# Editing a nanobody against a Leptospira sulfur carrier protein

Target, the molybdopterin synthase sulfur carrier subunit from Leptospira wolffii: MNIELYCFAAMKDYFPARDSLSLEKVETVADLRNHLAVLKPDSSDLLRLCRFAINHTIVADEVKLFDGATVAVLPPSSGG

Starting binder, a 119-residue nanobody: QVQLQESGGGLVQAGGSLRLSCAASGISISTGLLAWYRQTPGKQRERIAIISNTGLTNYVDSVKGRFTISRDDAKNTMYLQMNSLIPEDTAVYYCNLKNILAPGGENFWGRGTQVTVSS

Predicted starting complex, target first:
Amino acid sequence: MNIELYCFAAMKDYFPARDSLSLEKVETVADLRNHLAVLKPDSSDLLRLCRFAINHTIVADEVKLFDGATVAVLPPSSGG
Amino acid sequence: QVQLQESGGGLVQAGGSLRLSCAASGISISTGLLAWYRQTPGKQRERIAIISNTGLTNYVDSVKGRFTISRDDAKNTMYLQMNSLIPEDTAVYYCNLKNILAPGGENFWGRGTQVTVSS
């Protein structure tokens, strides 16, 4: 499946602000979180704190991805 | 109680091979991010290989092409196949399981197994 990944704030230290990903065997947001942590292992501690959104709606890790999804990776706000 | 137990370490001549195993108990590895680290005296522990719950892998340059991380979720065990060993691979090798489902997930370590590569 293909998704559009949008990374914000500190996540842009590890990934481009926008990227198209081709994913195999990745079904859920949890799988995507795991996948990103392997692509950039130094981001794993930050990824554990991130929230994910699909099409502008914050979602839990068990939510399934779909082909063409727009996925945002949202680290904790530094401004409080 | 969660435990990770490494096995398969030992003494091997340069150019040889070893296969390390890490058996988990008290937790399923099926959702975990799994890694192998190594540490030499006086240096920080270094992550050398990592594998996702879906089988995606990443390696540091010093082991690419020589080491292969794998997982067998049915046996609750992960492995490190180490080929073409060189004396610089001498270290204590640790397995690591990181639960990255939801913030604050747990991080577990094995006790380590010594690998010694003689010239």

The site is a mostly helical surface covering target residues A30 to L49, with loop residues K25, V26 and D61 at its edges. In the starting design, binder CDR2 lies over target N34, V38 and P41, CDR3 reaches target R33 and R48, and binder framework residue R47 forms a salt bridge with target D42. Numbering is sequential along each chain, rather than by an antibody scheme.

None of these binders has been made or assayed, and all structures and outcomes are computed. Each step edits the best design so far, called the parent.

Step 1. N58I and L101F are predicted to be very harmful, and the variant has no reliable placement on the target. In the parent, binder N58 in CDR2 hydrogen-bonds to the backbone of target V38, and binder L101 in CDR3 rests on target A30. Isoleucine cannot make that side-chain bond, and phenylalanine may be too bulky, but their effects cannot be separated.

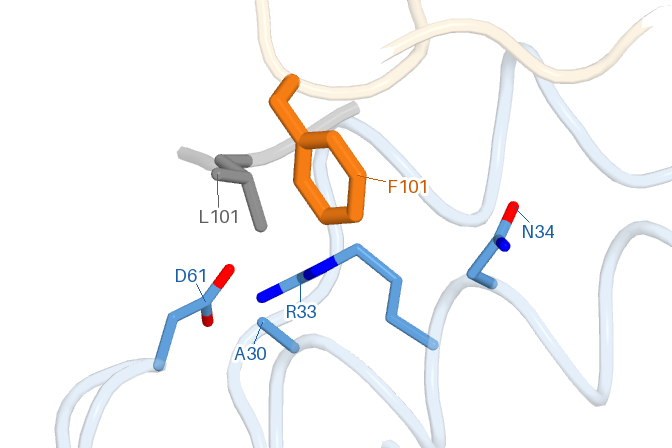
L101F is shown near target A30, R33, N34 and D61, with the old side chain gray, the new one orange and target residues blue. In every panel, a dashed line is a polar contact in that particular model; the discussion ignores those that don't recur across predictions.

Step 2. With I50L, S52F and G104N, the modelled interaction gets much weaker and the binding position becomes uncertain. Binder I50 lies against target V38 and P41, and binder S52 against target N34 and V38, where an aromatic ring probably lacks room. Binder G104 in CDR3 only grazes target R48.

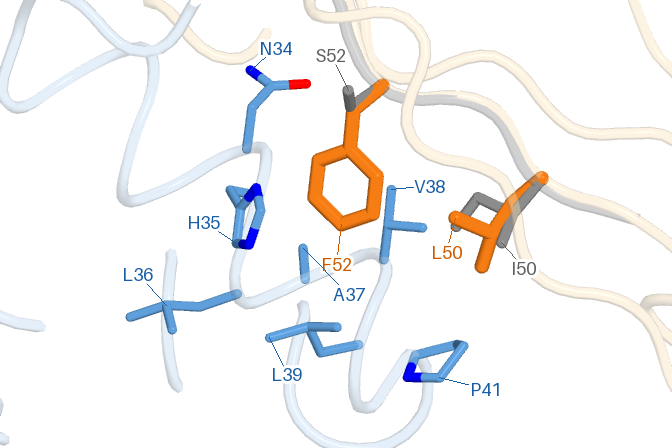
S52F and I50L are shown near target N34, V38 and P41, with the variant laid onto the parent's pose.

Step 3. The variant carrying S52T, L56I and L101Q is predicted to bind far more weakly, again without a dependable pose. Binder L56 in CDR2 normally covers target H35, V38 and L39. Both CDR2 edits add branching next to the backbone, which may disturb a close fit around target V38. Glutamine also puts a polar group where leucine meets target A30.

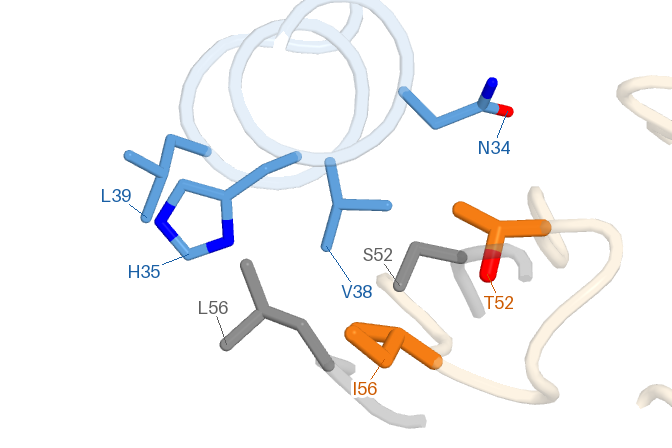
S52T and L56I are shown near target N34, H35, V38 and L39.

Step 4. I50H and I100F together are predicted to be very harmful, leaving the complex poorly defined. Histidine brings a polar ring to the nonpolar patch of target V38 and P41. Binder I100 in CDR3 sits among target R33, N34 and R48, with a backbone hydrogen bond to the first, and a rigid ring may fit this space badly.

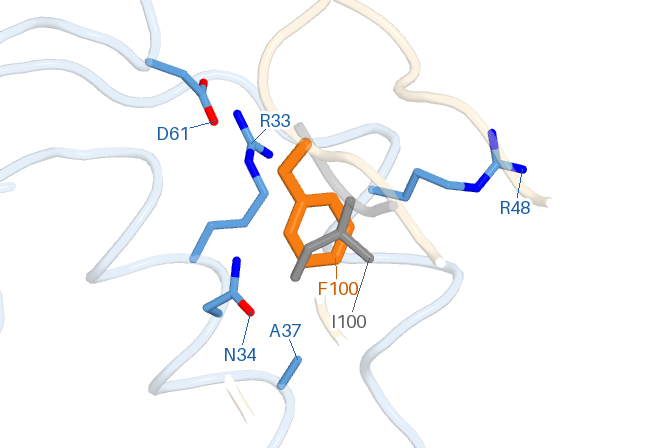
I100F is shown near target R33, N34, A37 and R48.

Step 5. L56T and P103Y make the modelled interaction much weaker, and no trustworthy pose emerges. Threonine offers less nonpolar surface than leucine to target H35, V38 and L39. Binder P103 only brushes target R48, but replacing proline could loosen CDR3. The starting design remains the parent.

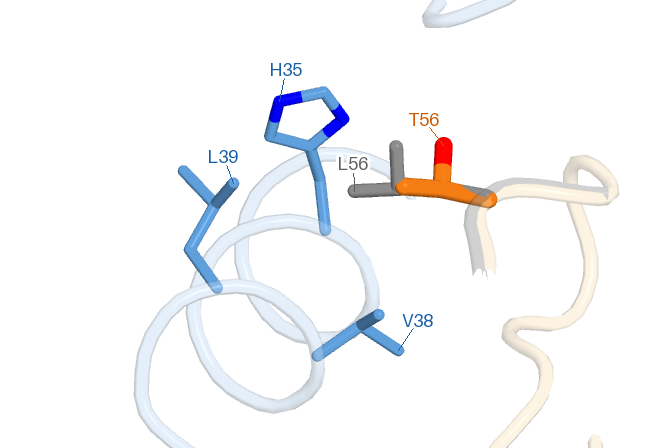
L56T is shown near target H35, V38 and L39, with the variant laid onto the parent's pose.

Step 6. K98Q and I100M are predicted to be helpful, and both are carried forward. Binder K98 in CDR3 has a hydrogen bond to target S44 and a salt bridge to target D45, but sits near the like charge of target R48. Glutamine gives these up and hydrogen-bonds to that arginine. Methionine loses the backbone bond to target R33 but extends the packing to target S44 and L47, plausibly because it is long and flexible. Binder T31 and N53 also gain hydrogen bonds to target N34.

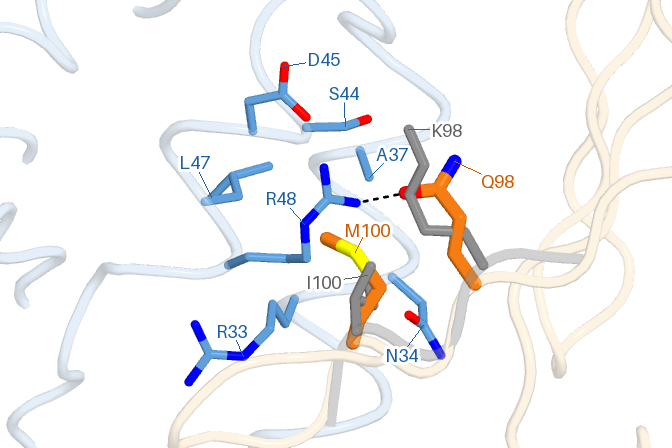
I100M and K98Q are shown near target R33, N34, S44, D45, L47 and R48.

Step 7. After S52A and N53S, the binder is predicted to bind much more weakly. Alanine still touches target N34 and adds V38. Binder N53 in CDR2 hydrogen-bonds to target D31 and N34, whereas the shorter serine makes only a backbone bond to N34. Binder T31 loses its bond to target N34 too, so a thinner polar network is a likely cause.

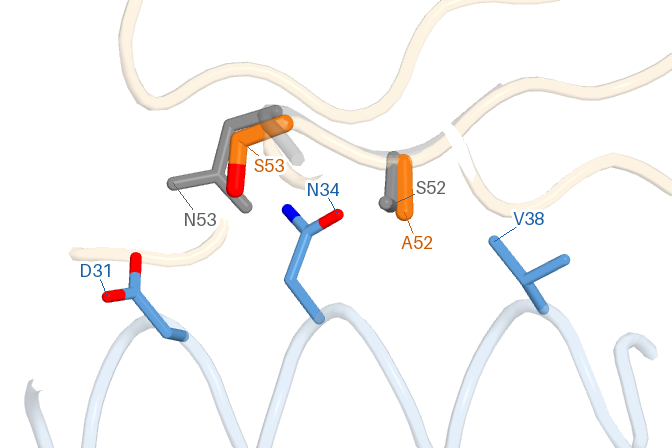
S52A and N53S are shown near target D31, N34 and V38.

Step 8. With L33V and L101N, the modelled interaction gets stronger, giving a new parent. Binder L33 in CDR1 makes only glancing contacts, while valine settles against target N34. Asparagine at binder position 101 keeps the contact with target A30 and trades one with D61 for a hydrogen bond to R33. Binder S52 and M100 now reach target V38 and A37, respectively, suggesting that the smaller valine allows closer seating.

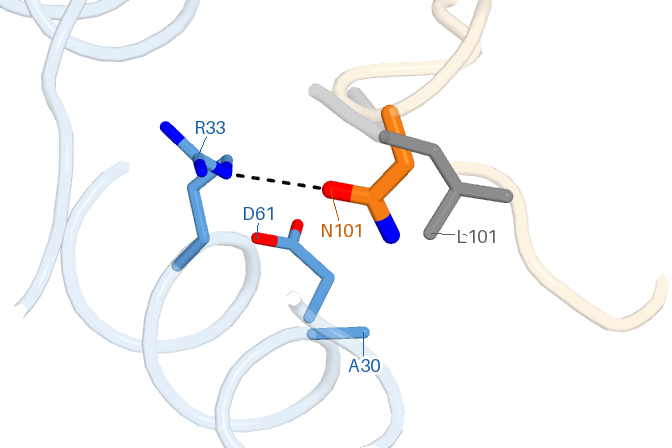
L101N is shown near target A30, R33 and D61.

Step 9. The CDR2 edits I50V, T54R and T57H are predicted to be very harmful, and the pose becomes unreliable. Valine shortens the side chain facing target V38 and P41. Binder T54 lies against target K25 and D31, where arginine may be too long or be repelled by the lysine. Binder T57 has only marginal contact with target V38.

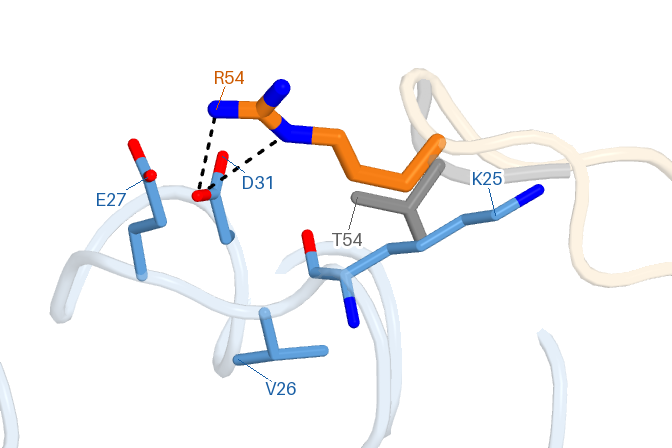
T54R is shown near target K25, V26, E27 and D31.

Step 10. The variant with Q98K, G105Q and N107D is predicted to bind more tightly and becomes the parent. Binder position 107 in CDR3, previously without a steady contact, now forms a salt bridge with target R48. This may offset the restored lysine, which replaces a hydrogen bond to that arginine with a nearby like charge. Binder position 105 only skims target R48 before and after.

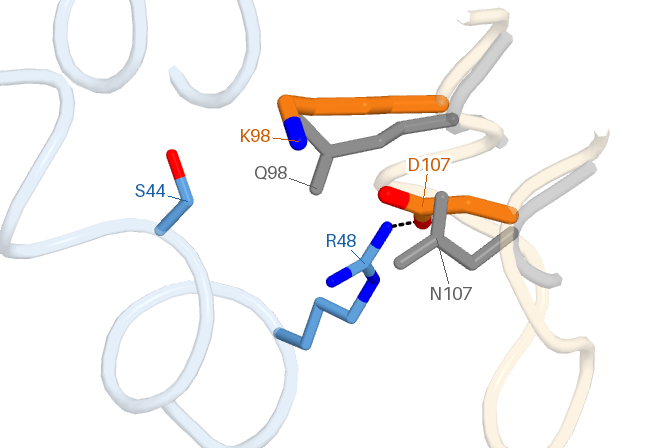
Q98K and N107D are shown near target S44 and R48.

Step 11. G32L, N99D, N101L and G104S are predicted to be helpful, and all are kept. Binder D99 makes a backbone hydrogen bond to target R48, which asparagine only grazes, and its negative charge may suit this neighbor. Leucine at binder position 101 turns faint contacts into packing against target A30 and D61. Binder P103 and Q105 also engage target R48. Binder positions 32 and 104 have no steady target contact in either design.

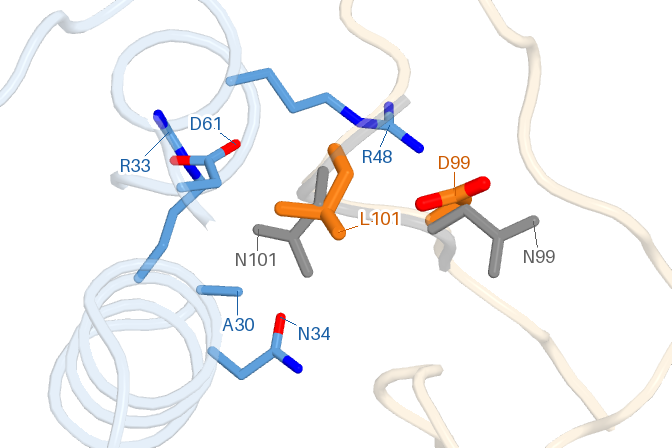
N101L and N99D are shown near target A30, R33, R48 and D61.

Step 12. I51L and D107G make the modelled interaction weaker. Either side chain at binder position 51 in CDR2 scarcely meets target V38, but glycine removes the salt bridge to target R48. That loss is the likelier cause, despite a new backbone bond from binder A102 to the same arginine.

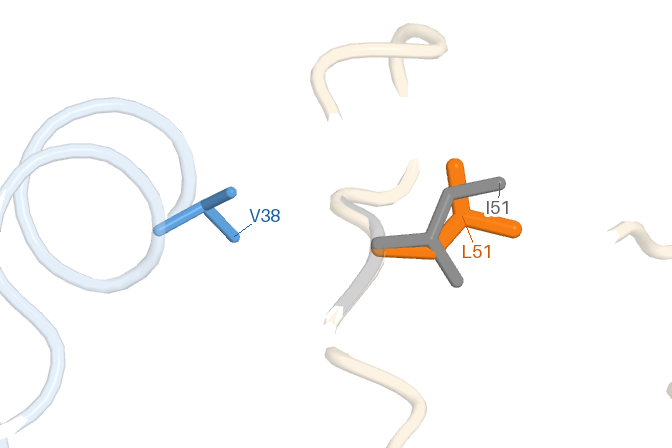
I51L is shown near target V38.

Step 13. T31A and T57I are predicted to be harmless, with about the same result as the parent, which is retained. Binder position 31 in CDR1 bonds to target N34 through its backbone, so alanine serves as well. Binder position 57 stays peripheral to target V38. Binder K98 loses its contacts with target S44 and R48 at no evident net cost.

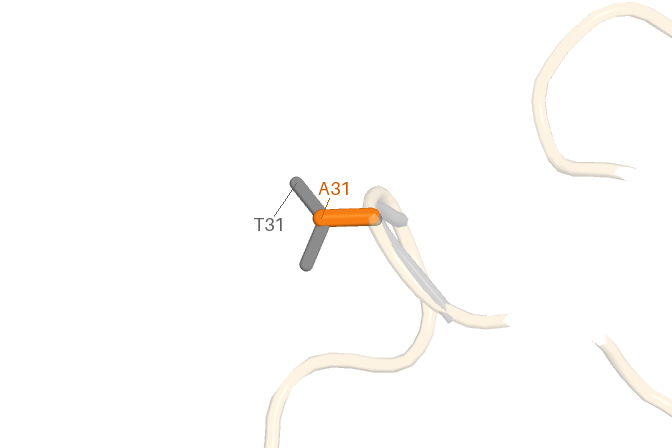
T31A is shown, with no target residue close enough to be drawn.

Step 14. With T54M, N58R and D99I, the binder is predicted to bind far more weakly. Methionine keeps the contacts with target K25 and D31, and isoleucine keeps the backbone bond to target R48, though without the negative charge. Arginine still touches target V38 but loses the hydrogen bonds from binder N58 to the backbone of target V38 and L39. As in step 1, losing this asparagine may be costly.

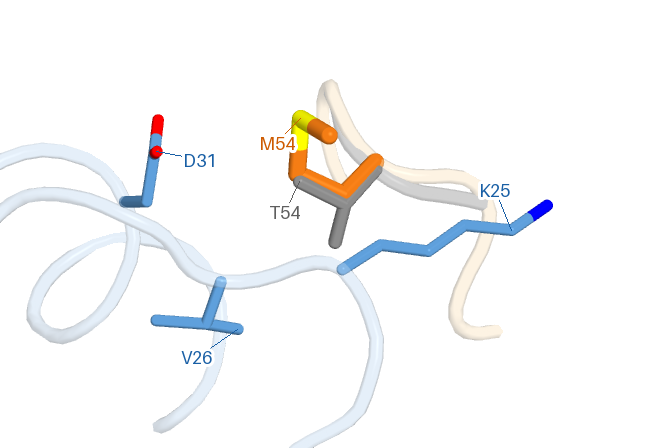
T54M is shown near target K25, V26 and D31.

Step 15. V33L, T57H, M100T and P103W are predicted to be very harmful. Threonine hydrogen-bonds to target R33 and N34 but gives up methionine's broad packing, which stretches to target A37, S44, L47 and R48. Leucine only grazes target N34, and tryptophan loses proline's contact with target R48. Histidine stays marginal to target V38. The lost packing probably outweighs the new bonds.

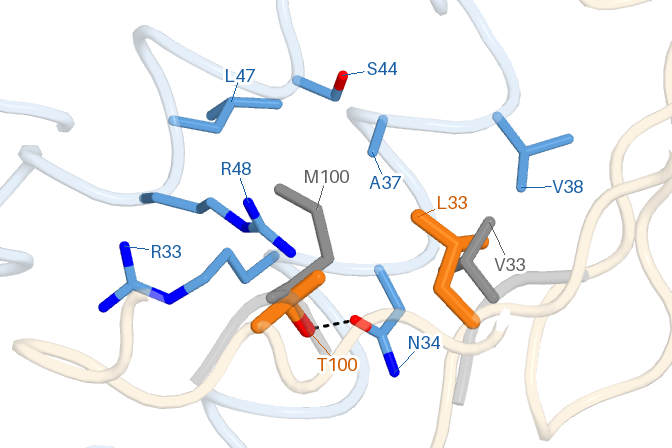
M100T and V33L are shown near target R33, N34, A37, L47 and R48.

Step 16. Under V33L, K98N and M100I, the modelled interaction gets much weaker. Leucine touches target N34 and A37, asparagine hydrogen-bonds to target R48, and isoleucine keeps methionine's contacts except target A37. These changes alone explain little. However, binder T31 and N53 lose their bonds to target N34, and binder P103 leaves target R48, suggesting a shift in seating.

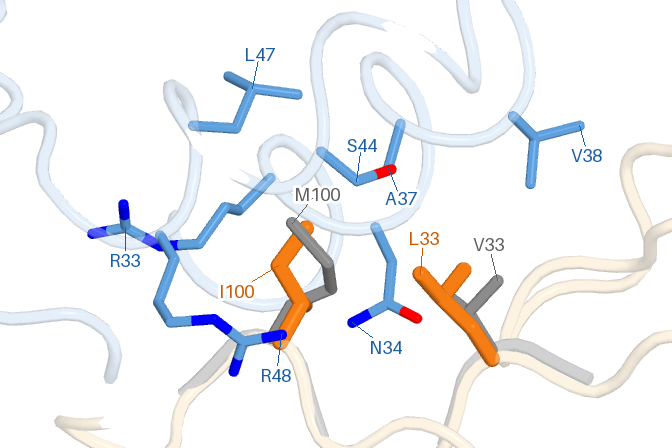
M100I and V33L are shown near target R33, N34, A37, L47 and R48.

The best design comes from step 11 and is predicted to bind much more tightly than the start, with a confidently modelled interface. Its net edits are G32L, L33V, N99D, I100M, G104S, G105Q and N107D.

Final binder: QVQLQESGGGLVQAGGSLRLSCAASGISISTLVLAWYRQTPGKQRERIAIISNTGLTNYVDSVKGRFTISRDDAKNTMYLQMNSLIPEDTAVYYCNLKDMLAPSQEDFWGRGTQVTVSS

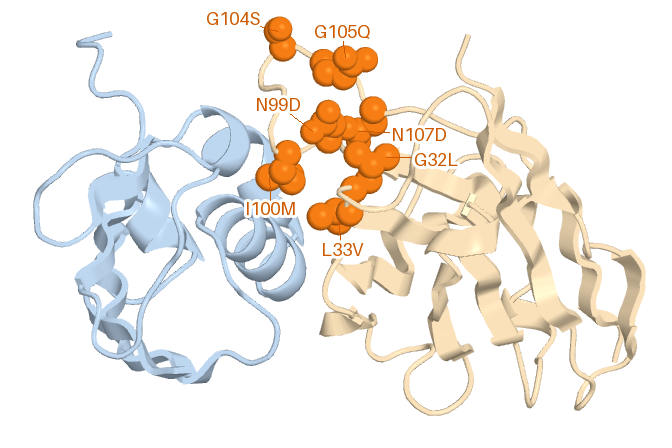
The final complex is shown with the target pale blue, the binder pale orange and side chains that differ from the start as orange spheres.

Because every step combines edits, preferences at single positions are inferences. Around target V38 and P41, the predictions favor keeping CDR2 as it starts: nonpolar I50 and L56, small S52 and T54, and the amides of N53 and N58 for hydrogen bonds to target D31, N34 and the V38–L39 backbone. Binder R47 keeps its salt bridge to target D42, though it is never varied.

Between target R33 and R48, the predictions favor a long, flexible methionine at binder position 100, with compact valine at binder position 33 beside target N34. Target R48 appears best served by acidic D107, supported by P103 and backbone bonds from D99 and Q105. Binder position 98 accepts lysine or glutamine, and 101 accepts leucine or asparagine. The predictions argue against new aromatic rings at these contacts, against even conservative swaps in the CDR2 contact residues, and against removing the charge that pairs with target R48.